Changes to a minibinder against an acyl carrier protein

The target is an acyl carrier protein from Alphaproteobacteria: MKPFFFEVVGAISQVLQLAEPPNWTEATRLEADLGMDSGLMLELIMQIEETIPRVVIDQATLSYDQFETVGSVCDFVCASQKQEAVA

The starting design is a 63-residue minibinder: MSERARKMVAFIQRYRTSPQFQEFFRHFLAELEADPNVLEDEYSRVSLAVLREVIGDFDAANA

This is the structural model for those sequences.
Amino acid sequence: MKPFFFEVVGAISQVLQLAEPPNWTEATRLEADLGMDSGLMLELIMQIEETIPRVVIDQATLSYDQFETVGSVCDFVCASQKQEAVA
Amino acid sequence: MSERARKMVAFIQRYRTSPQFQEFFRHFLAELEADPNVLEDEYSRVSLAVLREVIGDFDAANA
């Protein structure tokens, strides 16, 4: 299970206004399986930024393809983690 | 204006100079312009208006 899987599922569930997240996997497709359009994908990015700590959107690596599946969103979150300075 | 619409407007304006976010904004704009009912929903109407402004400004700045 990829890092942030449950956090990403939670964010998608909030955007779709679901009371109980269905049985999703890392292969679940956002557009094809969940019916998310570009507006809902932007809302997902906002939800991720607001609810998952240390997300800083790396604009240089952002692409539309990163939002094809739940697994690819997890990869986006991992890539967007601001590195903490270790004292 | 609803909090949902306010957040989307603020988000689009926050990233208005980002080339990578422009890809997302153009996809969203195209979907809204294809929707025959876009002006009947506040969220869609406000999103359309801000997207047109931001994409227009971005294109002018990067021409």

All structures and effects on binding described here are computed, and none has been tested experimentally.

Trial 1. Introducing R4M gives no predicted shift in binding, and the starting design remains the reference. In helix 1 of the binder, Arg4 forms a salt bridge with target Glu43, whereas methionine only rests against it. Binder Ser18 and Gln20 also lose hydrogen bonds to target Gln59. The salt bridge appears dispensable, at least when a long side chain takes its place.

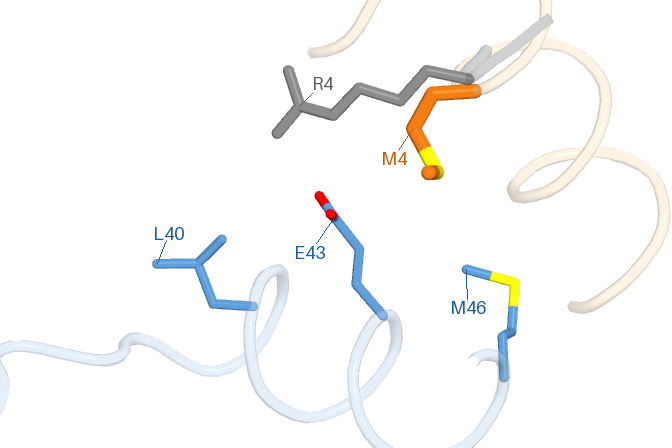
R4M beside target Leu40, Glu43 and Met46, with the old side chain in gray, the new one in orange and target residues in blue. Only one of the repeated predictions is pictured each time, with dashes for its possible hydrogen bonds; the text follows the consensus of the predictions, so the two can differ.

Trial 2. H27R is predicted to enhance binding and becomes the reference. Histidine and arginine at this position in binder helix 2 both lie against target Tyr64, so the contacts alone do not explain the gain. Arginine may suit the aromatic ring better, since its flat, positively charged end can stack on a tyrosine.

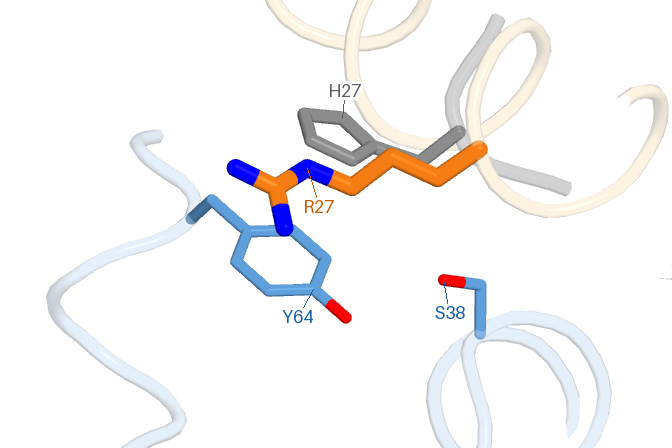
H27R with target Ser38 and Tyr64.

Trial 3. For R4K+M8Y, computed binding is weaker than that of the reference. Binder Lys4 keeps the salt bridge with target Glu43, and Tyr8, also in helix 1, touches target Leu42 and Met46 as methionine does. A rigid ring may fit this hydrophobic surface less well than a flexible chain, but the two changes cannot be separated.

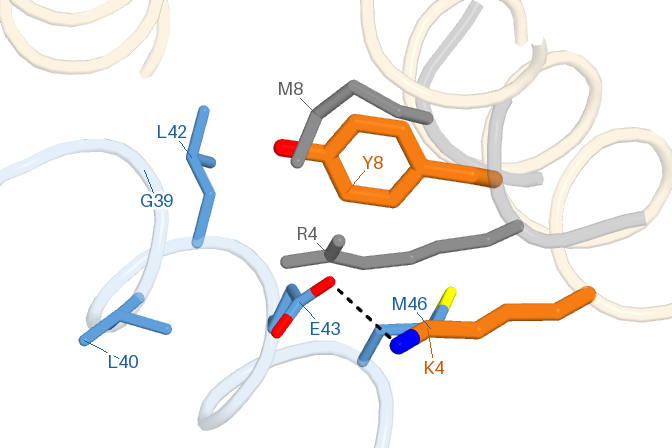
R4K+M8Y with target Gly39, Leu40, Leu42, Glu43 and Met46.

Trial 4. In models of the complex, the Q20G variant binds more favorably than the reference, which it replaces. Gln20, early in binder helix 2, lies against target Gln59, Ala60 and Leu62. Glycine gives up this packing but makes a backbone-to-backbone hydrogen bond with Gln59. Binder Ser18 shifts its hydrogen bond to the backbone of the same residue, and binder Phe24 reaches target Met41. Removing the side chain probably lets the binder settle closer to the target loop.

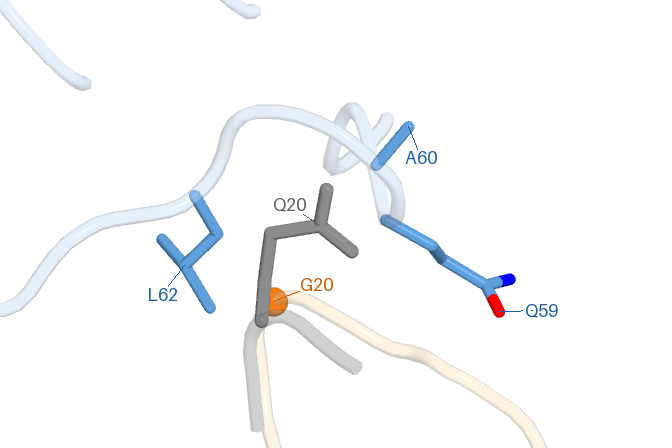
Q20G with target Gln59, Ala60 and Leu62.

Trial 5. The K7R+D41N variant loses predicted affinity. In binder helix 1, Lys7 rests on target Met46 and forms a salt bridge with target Glu50, whereas arginine only grazes both. Binder residue 41, in a loop, has no lasting contact with the target as either aspartate or asparagine. The lost salt bridge could matter, as could an effect within the binder.

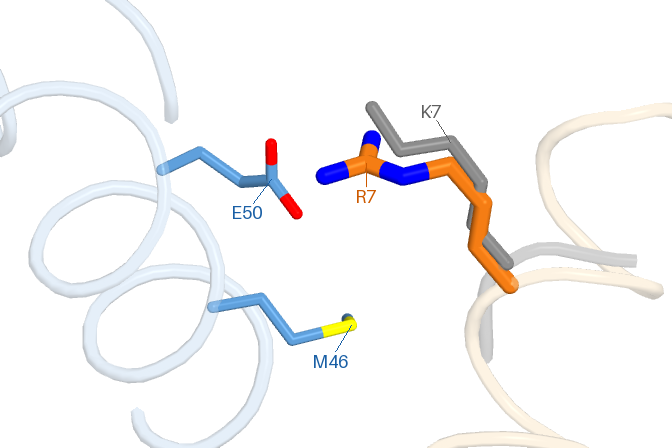
K7R with target Met46 and Glu50.

Trial 6. Introducing R27M brings a decline in predicted binding. Methionine still lies against target Tyr64, but binder Phe24 loses contact with target Met41. With both histidine and methionine faring worse than arginine, simply covering the tyrosine seems insufficient, and the charge or flat shape of the arginine tip probably contributes.

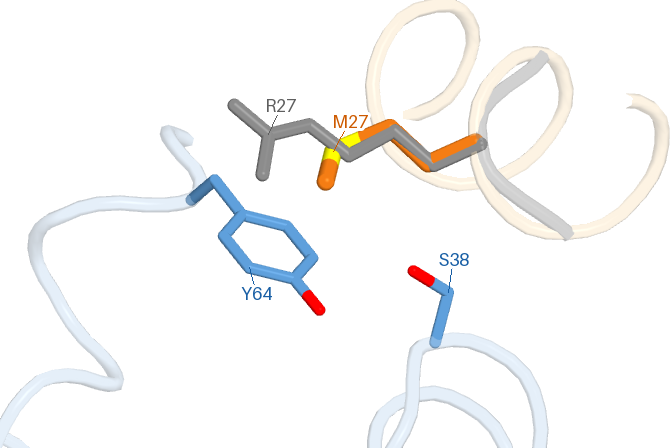
R27M with target Ser38 and Tyr64.

Trial 7. K7R alone does essentially nothing to predicted binding, and the reference keeps its lysine. Arginine here retains the salt bridge with target Glu50, although the packing on target Met46 is lost. Either basic residue therefore seems acceptable, which suggests that the decline in trial 5 arises from D41N or from the combination.

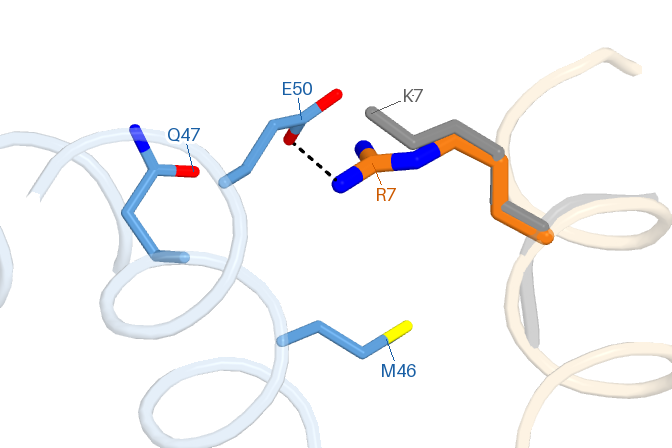
K7R with target Met46, Gln47 and Glu50.

Trial 8. For G20Y, computed binding is far weaker than that of the reference. Tyrosine touches target Thr61 and Leu62, but the hydrogen bonds from binder residues 18 and 20 to the backbone of target Gln59 disappear, as does the contact of binder Phe24 with target Met41. This undoes the close approach seen in trial 4, and suggests that bulk here holds the two backbones apart.

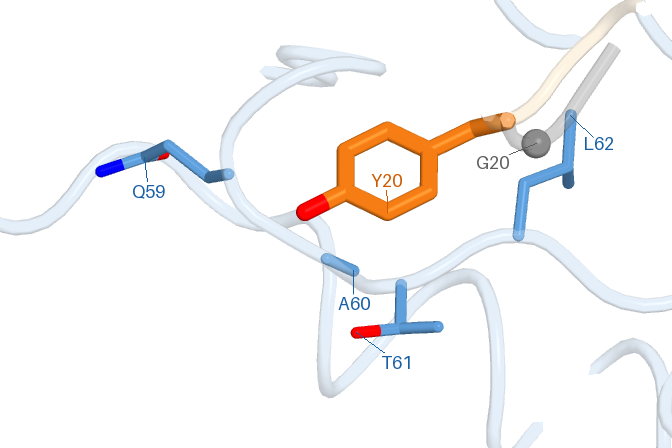
G20Y with target Gln59, Ala60, Thr61 and Leu62.

Trial 9. In the modeled complex, the F21Y variant binds less favorably than the reference. Both rings, in binder helix 2, sit among target Leu42, Ile45, Ile57 and Leu62. The added hydroxyl finds no hydrogen-bond partner on the target and is probably costly in such nonpolar surroundings. Binder Ser18 and Glu31 also lose hydrogen bonds to the target backbone, at Gln59 and Gly39 respectively.

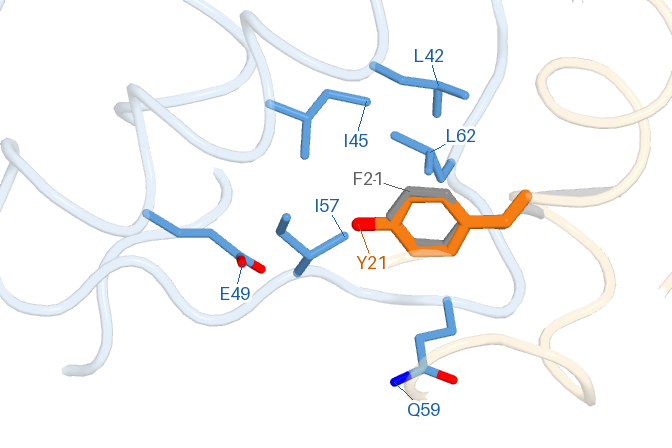
F21Y with target Leu42, Ile45, Glu49, Ile57, Gln59 and Leu62.

Trial 10. The E31R variant loses a great deal of predicted affinity. Glu31, in binder helix 2, sits near the like charge of target Asp37, yet hydrogen-bonds to target Ser38 and to the backbone of Ser38 and Gly39. Arginine forms a salt bridge with Asp37 but gives up those bonds. A carboxylate is well suited to the exposed backbone amides at the start of a helix, and this capping role appears to outweigh the nearby repulsion.

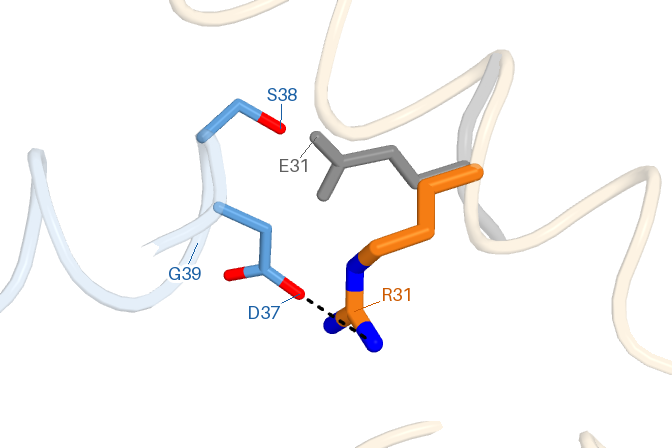
E31R with target Asp37, Ser38 and Gly39.

Trial 11. Introducing F11L produces no appreciable shift in predicted binding, and the change is not kept. Phe11, in binder helix 1, covers target Ile45 and Met46, whereas leucine reaches only Met46. Binder Met8 also loses contact with Met46, and binder Arg14 loses its salt bridge with target Glu49. Despite these losses, a smaller hydrophobic residue seems adequate.

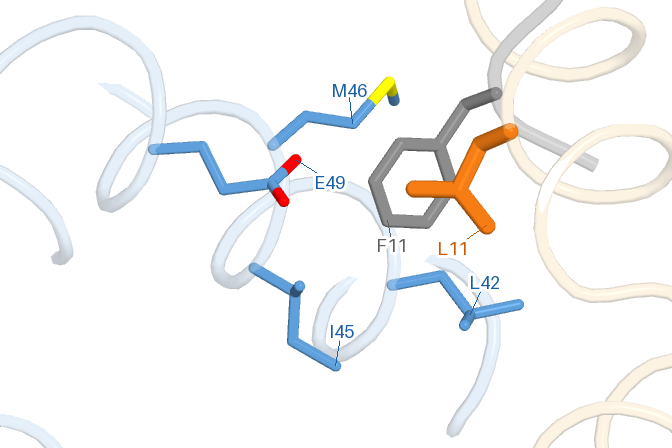
F11L with target Leu42, Ile45, Met46 and Glu49.

Trial 12. E3R+F21L is predicted to leave binding about the same, so the reference stands. Binder residue 3, in helix 1, makes no persistent target contact in either form. Of the four hydrophobic target residues that binder Phe21 touches, leucine keeps only Leu62, while binder Tyr15 picks up Ile57. This may partly compensate for the missing ring.

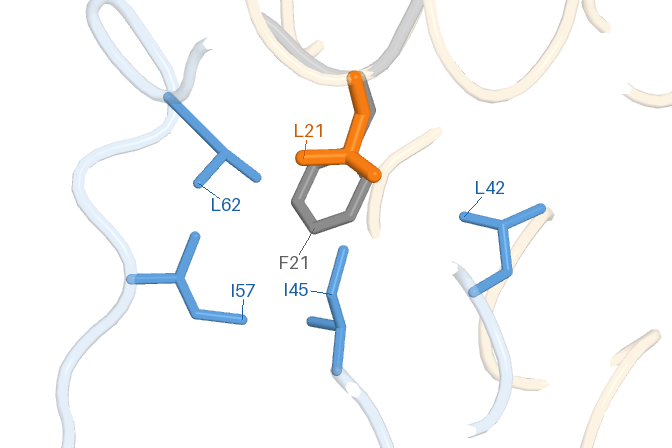
F21L with target Leu42, Ile45, Ile57 and Leu62.

Trial 13. For M8H+F24W, computed binding falls far below that of the reference. Phe24, in binder helix 2, fills a pocket formed by target Met41, Leu42, Ile45, Leu62, Ser63, Tyr64 and Phe67, and tryptophan keeps all of these except Leu62. Binder His8 trades target Leu42 for Gly39, and binder Glu31 loses its hydrogen bond to Gly39. An oversized ring in the pocket or a polar one at position 8 could each be responsible.

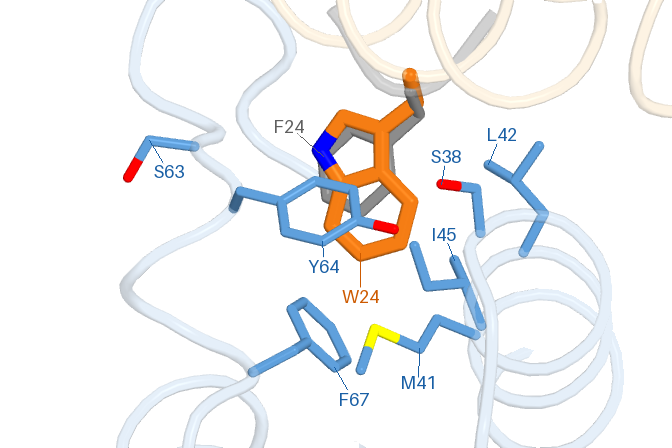
F24W with target Ser38, Met41, Leu42, Ile45, Ser63, Tyr64 and Phe67.

Trial 14. In models of the complex, the F24Y variant binds much less favorably than the reference. Tyrosine gains a hydrogen bond to the backbone of target Ser63 but loses contact with target Met41 and Phe67, and binder Ser18 lets go of the target Gln59 backbone. The hydroxyl probably keeps the ring from seating fully, a cost the new bond does not repay.

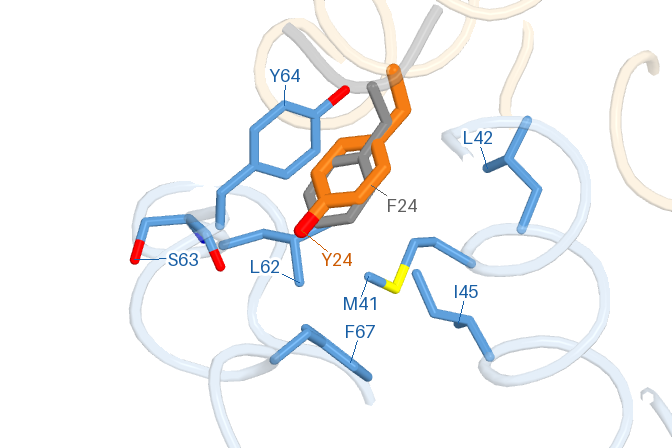
F24Y with target Met41, Leu42, Ile45, Leu62, Ser63, Tyr64 and Phe67.

Trial 15. The M8Y+S18V variant suffers a large loss of predicted affinity. Binder Tyr8 touches target Leu42 and Glu43 but leaves Met46. In the binder loop, valine still rests on target Gln59 but lacks serine's hydroxyl, and the hydrogen bonds from both positions 18 and 20 are lost. Disruption of this polar anchor is a plausible cause, although M8Y is also present in trial 3 and may share the blame.

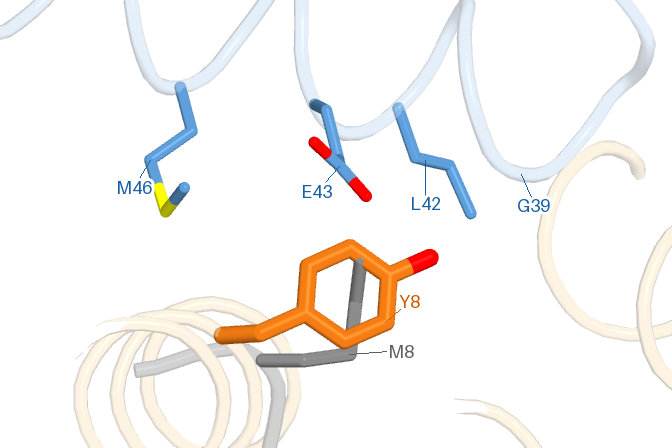
M8Y with target Gly39, Leu42, Glu43 and Met46.

Trial 16. Introducing F25T+R27F brings a steep decline in predicted binding. In binder helix 2, Phe25 packs against target Leu42, which threonine scarcely reaches, while Phe27 stays on target Tyr64. Binder Gly20 loses its bond to target Gln59, and binder Phe21 leaves target Ile45 and Ile57. The helix appears to shift, perhaps because it loses both a large hydrophobic residue and the favored arginine.

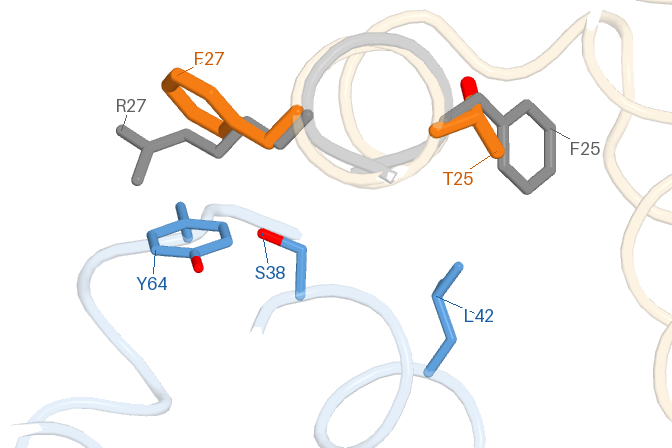
F25T+R27F with target Ser38, Leu42 and Tyr64.

Trial 17. F21L+Q22M is predicted to enhance binding and becomes the reference. As in trial 12, binder Leu21 touches only target Leu62, and binder Tyr15 gains target Ile57. Residue 22, in binder helix 2, has no stable target contact before or after. The contacts do not explain why this pair outperforms E3R+F21L. Methionine may help the binder's own structure, but neither change is tested alone.

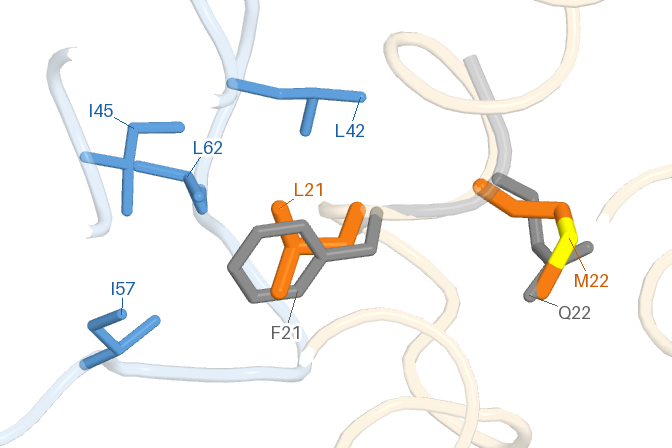
F21L+Q22M with target Leu42, Ile45, Ile57 and Leu62.

Trial 18. For R14E, computed binding is weaker than that of the reference. Arg14, in binder helix 1, forms a salt bridge with target Glu49, and glutamate leaves two negative charges close together. Since that bridge is lost without an evident penalty in trial 11, the repulsion may matter more than the missing attraction.

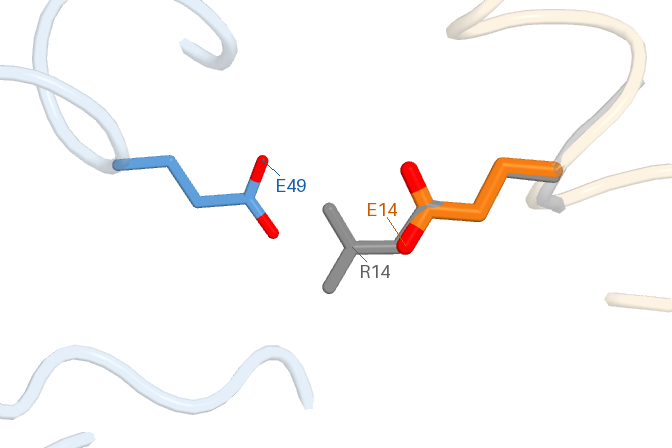
R14E with target Glu49.

The best design comes from trial 17 and carries Q20G+F21L+Q22M+H27R. Its interface is modeled with confidence, and its predicted binding is far better than that of the starting design.

Its sequence is: MSERARKMVAFIQRYRTSPGLMEFFRRFLAELEADPNVLEDEYSRVSLAVLREVIGDFDAANA

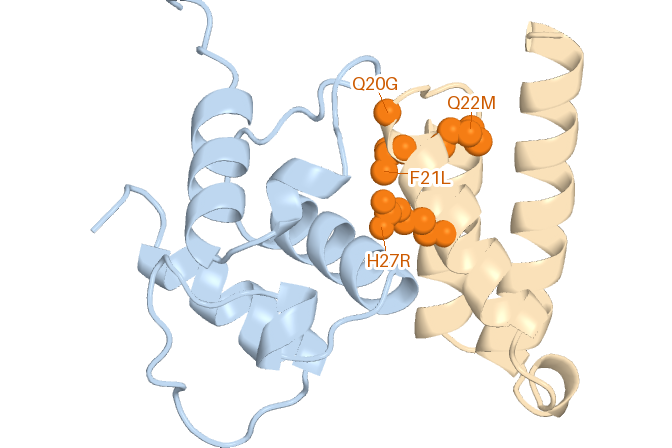
The final complex, with the target in pale blue, the binder in pale orange and the side chains that differ from the start as orange spheres.

Taken together, the predictions favor a hydrophobic center anchored by binder Phe24 in the pocket lined by target Met41, Leu42, Ile45, Leu62, Tyr64 and Phe67. Around it, binder Met8, Phe11, Phe25 and Phe28 cover the target helix carrying Leu42 and Met46. Leucine is tolerated at binder position 11 and, in the pairs tried, at 21. Tyrosine is disfavored at 21 and especially at 24, and every variant with tryptophan at 24 or a polar ring at 8 fares worse, though always alongside a second change.

At the edges, the models favor close contact with the target backbone: binder Ser18 and Gly20 against Gln59, and binder Glu31 against the helix start at Ser38. Arginine is the preferred residue at binder position 27, against target Tyr64. Basic residues at binder positions 4, 7 and 14 complement target Glu43, Glu50 and Glu49, although individual salt bridges appear expendable. The predictions argue against bulk at binder position 20, a negative charge at 14, and trading the hydrogen bonds of binder Glu31 for a salt bridge.